The target is a cyclophilin-like domain-containing protein from Lacticaseibacillus manihotivorans, and the sequence used may represent a single domain of it. Its site is a surface of strands and adjoining loops that mixes aromatic, acidic and polar side chains.

Target sequence: MLLIVGGHSLFQSRHTITNPSQQHNKKINSTEPAANNNQMKITVNNRTIEATMADNSSAKAFLDWLDEGDQTLTLEDFEGMEKVGNLHKQFPTNDTPTNTEAGDLILYQGNKFVMYYGHNSWNFTRLGKMEGISATELKQLLGRGNVTVTLEHN

The starting design was a 65-residue minibinder that could not be placed reliably on the target. All structures and binding outcomes here were computed, and none was measured.

Starting binder sequence: VSEETLRLAREFAERYAKPFRPARTPMSEGAREEARRVLREAGVDPDTFTEDGLRNFLRALRFSQ

Here is the predicted structure of the unmutated complex.
Amino acid sequence: MLLIVGGHSLFQSRHTITNPSQQHNKKINSTEPAANNNQMKITVNNRTIEATMADNSSAKAFLDWLDEGDQTLTLEDFEGMEKVGNLHKQFPTNDTPTNTEAGDLILYQGNKFVMYYGHNSWNFTRLGKMEGISATELKQLLGRGNVTVTLEHN
Amino acid sequence: VSEETLRLAREFAERYAKPFRPARTPMSEGAREEARRVLREAGVDPDTFTEDGLRNFLRALRFSQ
């Protein structure tokens, strides 16, 4: 199935499937390691950051939610290491022992979105990782107080 | 201290023994004292917590709703 927002009957029905072989039978629908379906865009202060989302049921549910519409969240700072905001929706969790670093995206308790710019150790669910931004740049971009972010599935 | 705060304090005391290694981002003194105070008010000994435990307890308090 080709994912076409512009109408189901126009663009979507030919994707079908991918075998590990040559993409021969599912040329545009196959997913190789460069999976652009797992990309999320985060907009903060007019800067756009690409994030690569994790291969787990939590991240998949999160992206499916973004397919229903872009989301704007207000995130609060916690202890100079993360920005956290309520999703007002419960997502599946996949908590594991986790050591965070700048750029990590976390689902906390199934209903909170967290952007890390520091280090914490806890049982968290990984949603993904921000790309192309250094820890210093990210800290400066997010600032000391609340930050408003817009999330969209690429 | 709300009933939800008491529940969180007990849950964290039961679930999280001091097995976590220290966090690399230091907890602020104000936050540490807040976490310790709330735990004491809930009847939980804060000295049984690592700094990671205190930080993550305080995080749960502030963002549980």

In step 1, the Phe20Arg + Ala31Arg variant was predicted to engage the target less strongly than the starting design. It put positive charge in place of a loop aromatic and a small residue in helix 2. Neither design had a dependable placement, so contacts could not explain the drop.

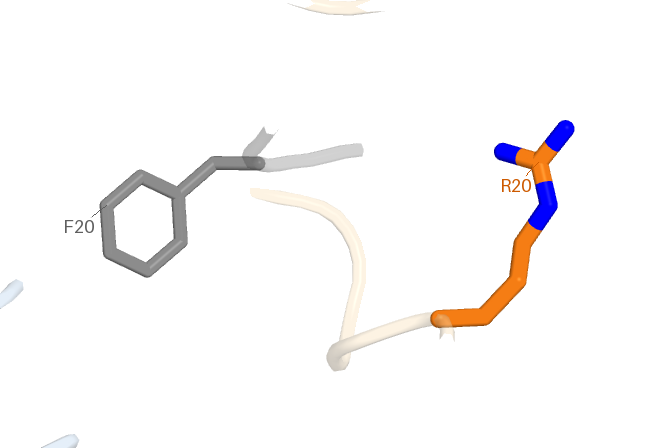
Phe20Arg with no target residue near enough to draw; close-ups show old side chains in gray, new ones in orange and target residues in blue. These views use one predicted model apiece and draw its polar contacts as dashes; the discussion ignores those that don't recur across predictions.

In step 2, with Arg21Lys + Leu58Ile in place, the target was engaged about as well as before in the prediction. These conservative mutations preserved a charge in the loop and a hydrophobic side chain in helix 3. Docking remained uncertain, and they were not kept.

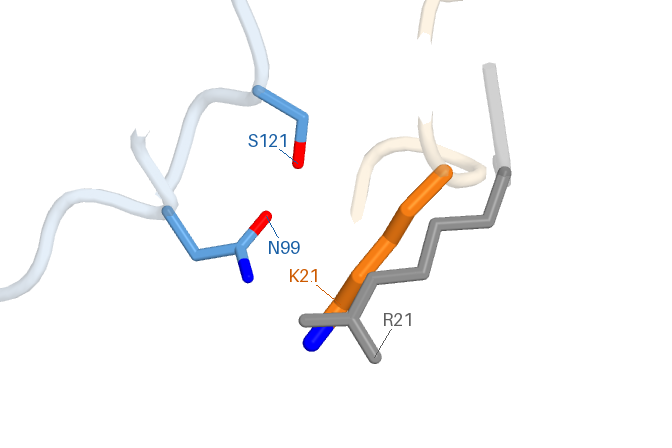
Arg21Lys, with target Asn99 and Ser121.

In step 3, Arg24Glu + Ala31Gln + Phe63Val was expected to lower affinity. It reversed a loop charge, enlarged a helix 2 residue and removed a ring from helix 3, with no trustworthy model to show which mattered.

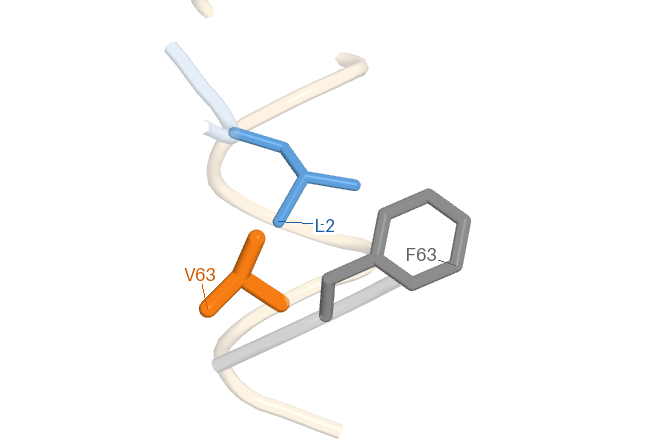
Phe63Val with target Leu2, the old binder overlaid on the new pose.

In step 4, Arg59Tyr + Phe63Asp likely disfavored complex formation. Helix 3 traded a positive charge and an aromatic for a tyrosine and an acid. Placement was still unresolved, and the starting design remained the best so far.

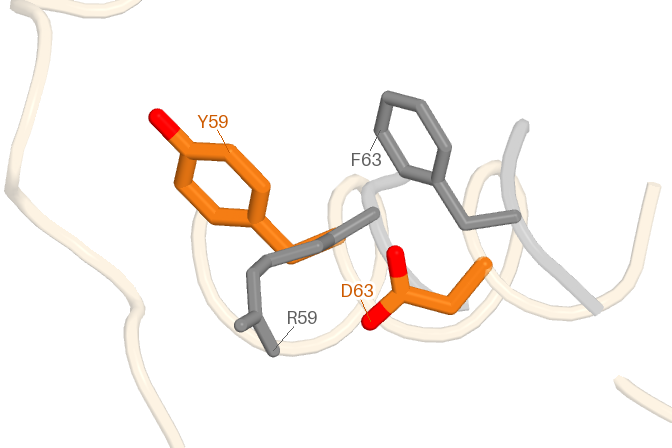
Arg59Tyr + Phe63Asp, the old binder overlaid on the new pose, with no target residue in drawing range.

In step 5, with Pro22Asp + Glu33Ala, predicted binding improved, and this became the best design so far. The binder now had a credible pose, yet neither Asp22 in the loop nor Ala33 in helix 2 made a steady target contact. The benefit may have been indirect, perhaps through a loop freed from proline's constraint.

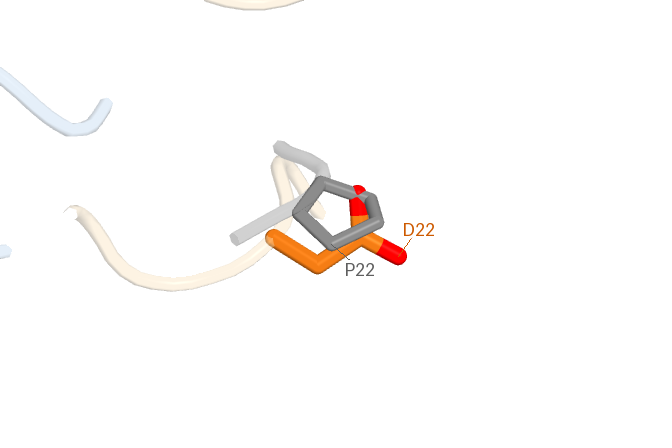
Pro22Asp, the old binder overlaid on the new pose, with no target residue in drawing range.

In step 6, given Ala13Arg + Glu14Lys + Phe20Gln, the variant was expected to fall short of the best design so far. The two helix 1 positions had made no lasting contact, but Phe20 had nestled against target Pro97, Ser121, Trp122 and Asn123. The pose became unreliable, plausibly because glutamine could not replace that broad nonpolar face.

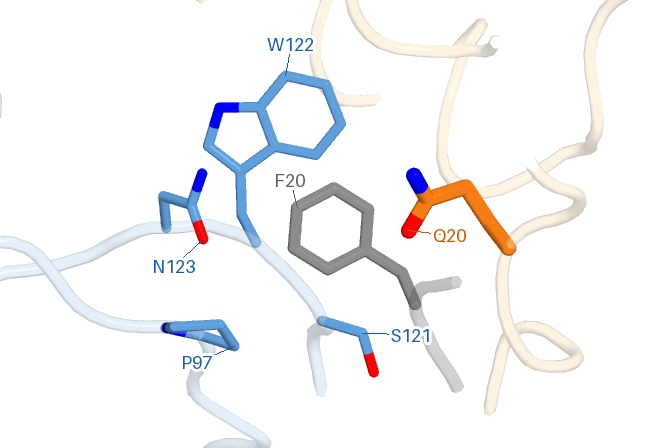
Phe20Gln, with target Pro97, Ser121, Trp122 and Asn123.

In step 7, the Tyr16Glu + Arg21Leu variant engaged the target less strongly in the model and lost its defined placement. Arg21 had rested against target Asn99, while Tyr16 in helix 1 had no steady partner. These contacts did not settle which mutation was responsible.

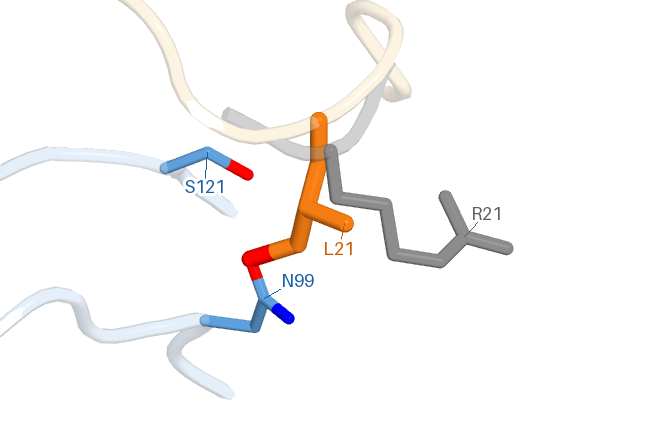
Arg21Leu, with target Asn99 and Ser121.

In step 8, with Tyr16Phe + Thr25Ser, predicted engagement was worse and the pose uncertain. Thr25 in the loop had hydrogen-bonded to the backbone of target His119. Serine retains the hydroxyl, so threonine's methyl group may have mattered, or else the hydroxyl lost from Tyr16.

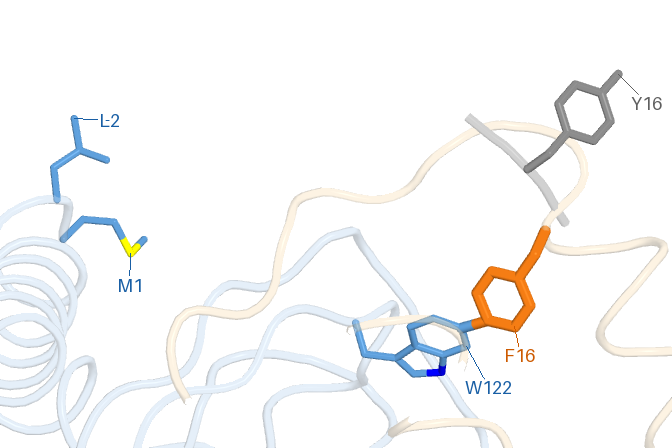
Tyr16Phe, with target Met1, Leu2 and Trp122.

In step 9, Asp22Tyr + Arg59Gln + Phe63His was expected to lower affinity sharply. Arg59 had formed a salt bridge with target Glu82 while lying against Phe78, Tyr108 and Phe124. Phe63 had covered target Glu76, Phe78, Val84 and Lys112. No dependable pose survived, probably reflecting the lost charge and nonpolar surface, although Asp22, still without a steady contact, was replaced too.

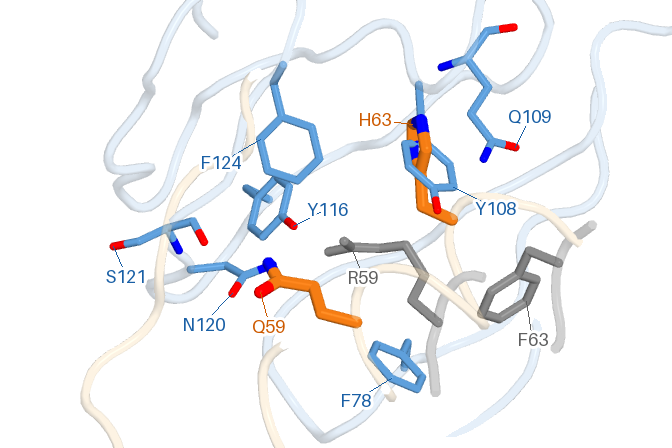
Arg59Gln + Phe63His overlaid on the earlier pose, with target residues including Phe78, Tyr108, Tyr116 and Phe124.

In step 10, Arg15Tyr + Arg55Leu likely left complex formation about unchanged and was not kept. Tyr15 gained a hydrogen bond to target Asn123, where Arg15 had no partner. Leu55 preserved the arginine's packing against target Phe78 and Met81 and added Glu79, while binder Thr25 reached Met81. A nonpolar side chain apparently sufficed at position 55 in this pairing.

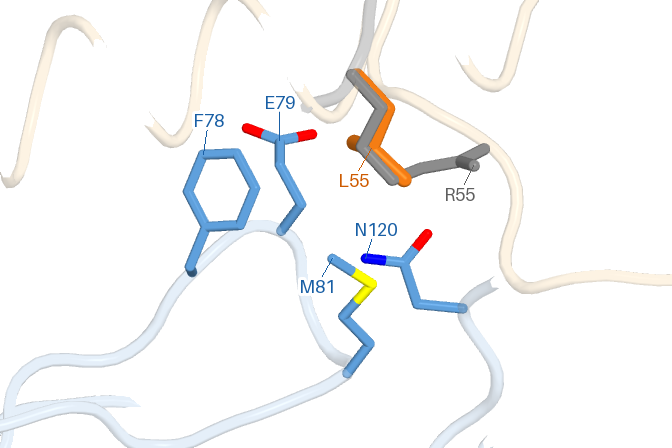
Arg55Leu, with target Phe78, Glu79, Met81 and Asn120.

In step 11, with Tyr16Val + Asn56Tyr, predicted binding weakened greatly and the binder no longer docked convincingly. Asn56 in helix 3 had hydrogen-bonded to target Asn120 and the Ser121 backbone while touching Trp122. A bulky ring probably could not reproduce that close polar fit, though losing Tyr16 may also have contributed.

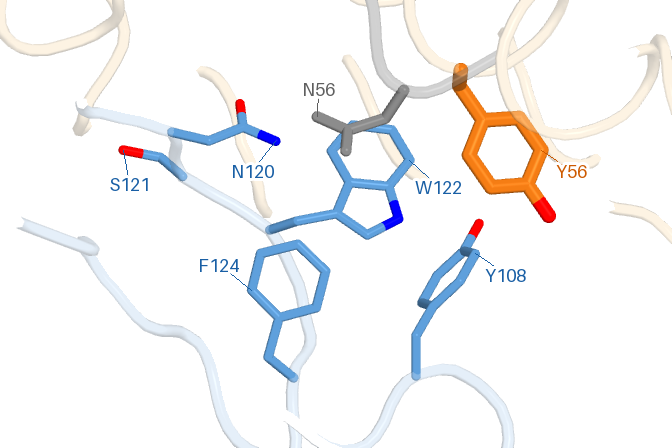
Asn56Tyr, with target Tyr108, Asn120, Ser121, Trp122 and Phe124.

In step 12, given Pro19Gln + Arg21Glu, the variant was expected to surpass the best design so far, and both loop mutations were carried forward. Gln19 hydrogen-bonded to target Asn123, where proline had made no stable contact. Glu21 gave up the arginine's contact with target Asn99, which was apparently dispensable. Binder Tyr16 now also lay against target Trp122.

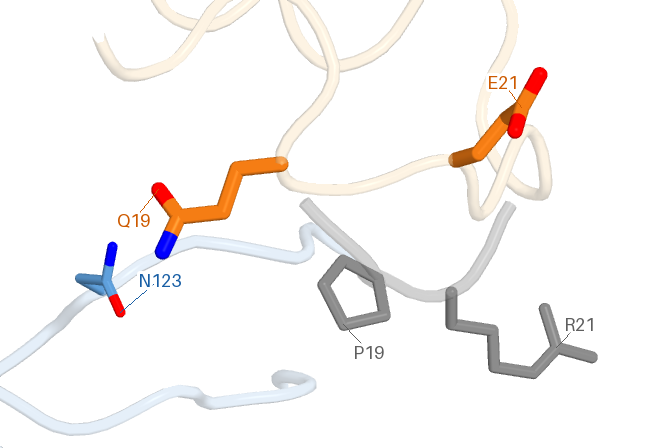
Pro19Gln + Arg21Glu with target Asn123, the old binder overlaid on the new pose.

In step 13, the Tyr16His + Arg59Tyr + Arg62Trp variant was predicted to engage the target far less strongly, and its placement was doubtful. It disturbed Tyr16 on target Trp122, Arg62 on Phe78, and the Arg59 salt bridge to Glu82. Added rings evidently did not compensate, perhaps because this patch needed a positive charge as well as packing.

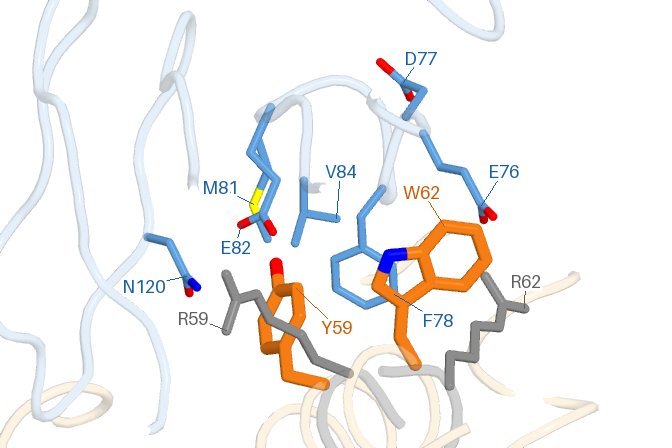
Arg59Tyr + Arg62Trp overlaid on the earlier pose, with target residues including Phe78, Met81 and Glu82.

In step 14, with Ala17Arg + Asp52Thr, modelled engagement was far better, making this the best design so far. Loop position 17 stayed clear of the target. In helix 3, Asp52 had grazed target Ser121 and Trp122; Thr52 also brushed Asn120, and binder Arg55 gained a hydrogen bond to Asn120. Removing a charge there may have helped, but such modest changes did not fully explain the gain.

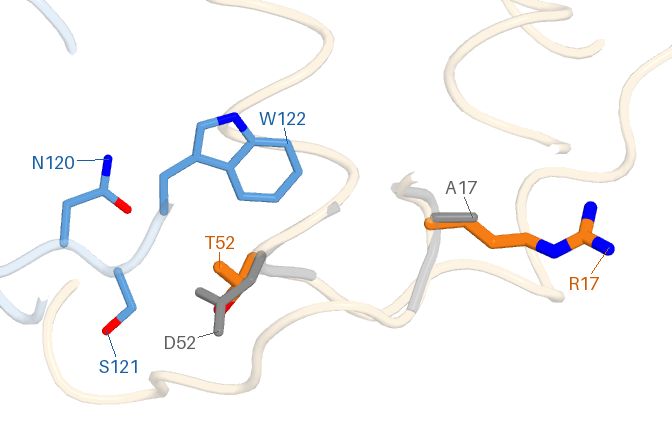
Ala17Arg + Asp52Thr, with target Asn120, Ser121 and Trp122.

In step 15, Arg24Phe + Thr52Ile was expected to lower affinity substantially. Ile52 pressed more firmly than threonine against target Ser121 and Trp122, but Phe24 lost the arginine's contact with His119. Binder Thr25 also lost target Met81 and its hydrogen bond to the His119 backbone. The loop's release seemed to outweigh the extra packing.

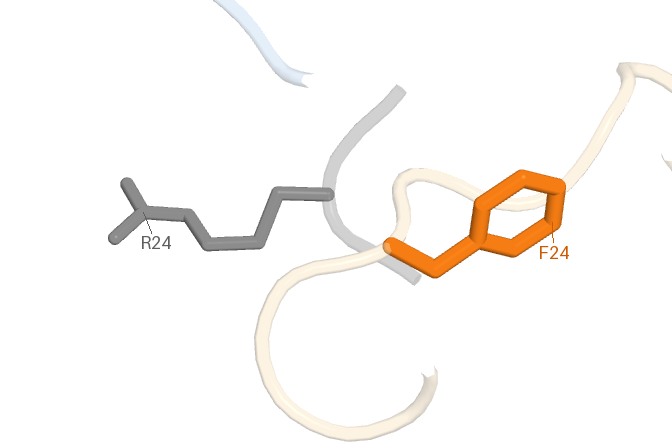
Arg24Phe, the old binder overlaid on the new pose, with no target residue in drawing range.

In step 16, Arg7Ala + Lys18Arg + Gly53Thr likely favored complex formation, and all three were carried forward. Positions 7 and 18 had no steady target contact before or after. Gly53 had only skimmed target Trp122, whereas Thr53 sat against it. Added surface against that ring was the most plausible cause, though it was not tested alone.

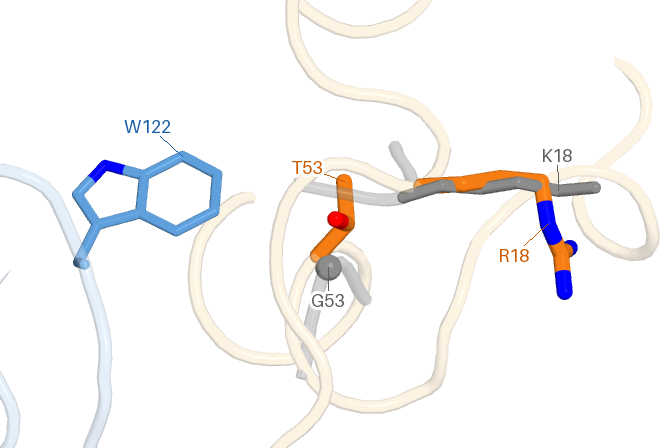
Lys18Arg + Gly53Thr, with target Trp122.

In step 17, with Phe12Trp + Ala31Phe, predicted binding weakened markedly. Position 12 still met target Trp122, and Phe31 leaned on Phe78 and Glu79, where alanine had just brushed Glu79. However, binder Asp22 lost the hydrogen bond it had by then formed to the Ser121 backbone, Thr25 left Met81, and Arg62 left Phe78. The larger rings may have wedged neighboring contacts apart.

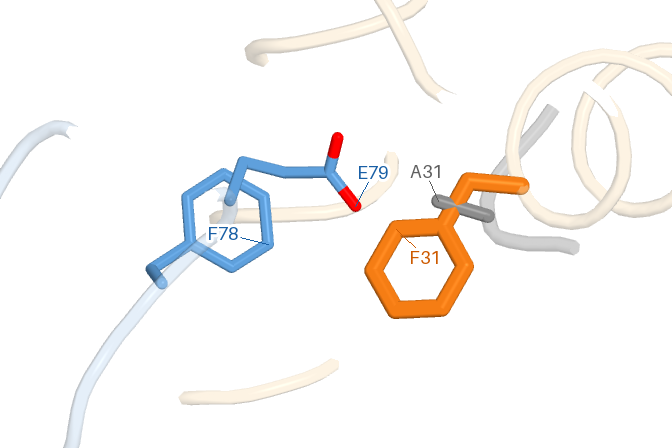
Ala31Phe, with target Phe78 and Glu79.

In step 18, given Phe12Met + Tyr16Asn, the variant was expected to fall far short of the best design so far. Met12 stayed against target Trp122 and binder Thr52 moved onto it, but Asn16 lost the tyrosine's contact there. Binder Asp22 also lost its hold on target Ser121, suggesting that the helix 1 aromatics helped position the loop.

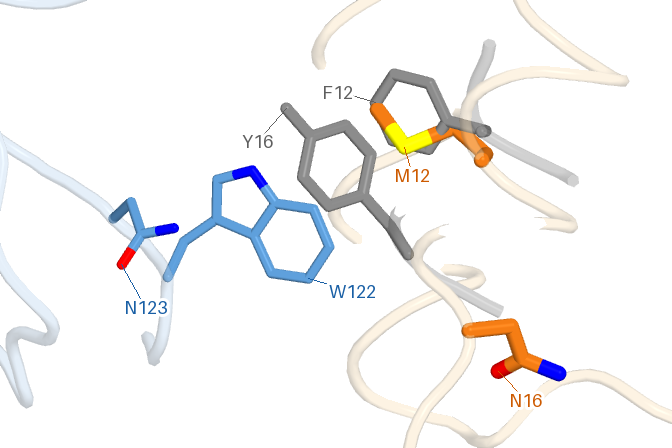
Phe12Met + Tyr16Asn, with target Trp122 and Asn123.

In step 19, the Phe12Pro + Phe20Leu variant engaged the target far less strongly in the prediction. Pro12, which probably distorted helix 1, no longer reached target Trp122, and Leu20 retained only Ser121 among the phenylalanine's partners. Binder Tyr16 left Trp122, and Asp22 lost its hydrogen bonds to Ser121. A new salt bridge from binder Arg62 to target Glu79 did not make up for this.

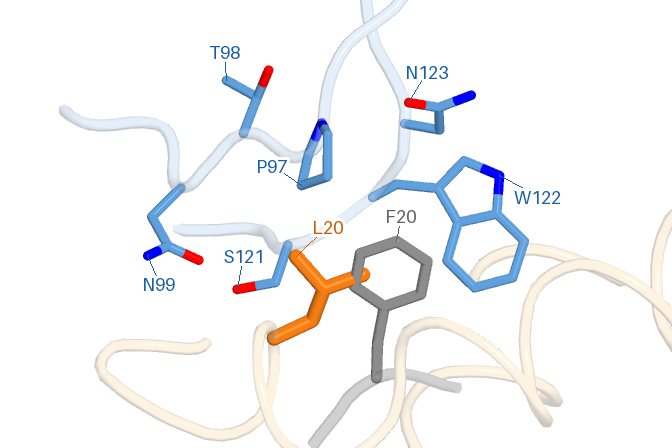
Phe20Leu, with target residues including Pro97, Ser121, Trp122 and Asn123.

The best design overall came from step 16, with a confidently modelled interface and far better predicted binding than the start. It carried Arg7Ala + Ala17Arg + Lys18Arg + Pro19Gln + Arg21Glu + Pro22Asp + Glu33Ala + Asp52Thr + Gly53Thr.

Final binder sequence: VSEETLALAREFAERYRRQFEDARTPMSEGARAEARRVLREAGVDPDTFTETTLRNFLRALRFSQ

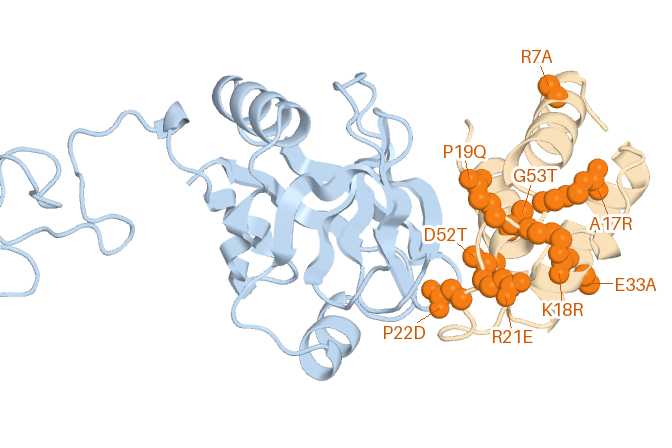
The final complex, with the target pale blue, the binder pale orange and side chains that differ from the start as orange spheres.

Mutations always came in groups, so preferences at single positions remain inferences. The predictions favored surrounding target Trp122 with the binder's aromatic Phe12, Tyr16 and Phe20, along with compact Thr53 and Asn56. Around target Phe78, they favored nonpolar surface from binder Leu58 and Phe63 and the long side chains of Arg55, Arg59 and Arg62, with Arg59 also supplying a positive charge for Glu82.

Polar side chains held the target's 119–121 stretch: binder Asp22 bonded to Ser121, Arg24 and Thr25 to His119, Arg55 to Asn120, and Asn56 to Asn120 and Ser121. Binder Ser28 added hydrogen bonds to target Glu79. The predictions favored a small, neutral threonine at binder position 52 and argued against added bulk at 31 or 56, replacing the aromatics at 12, 16, 20 and 63, or removing the arginines at 24 and 59. Above all, they disfavored extra packing gained at the cost of the loop's hydrogen bonds.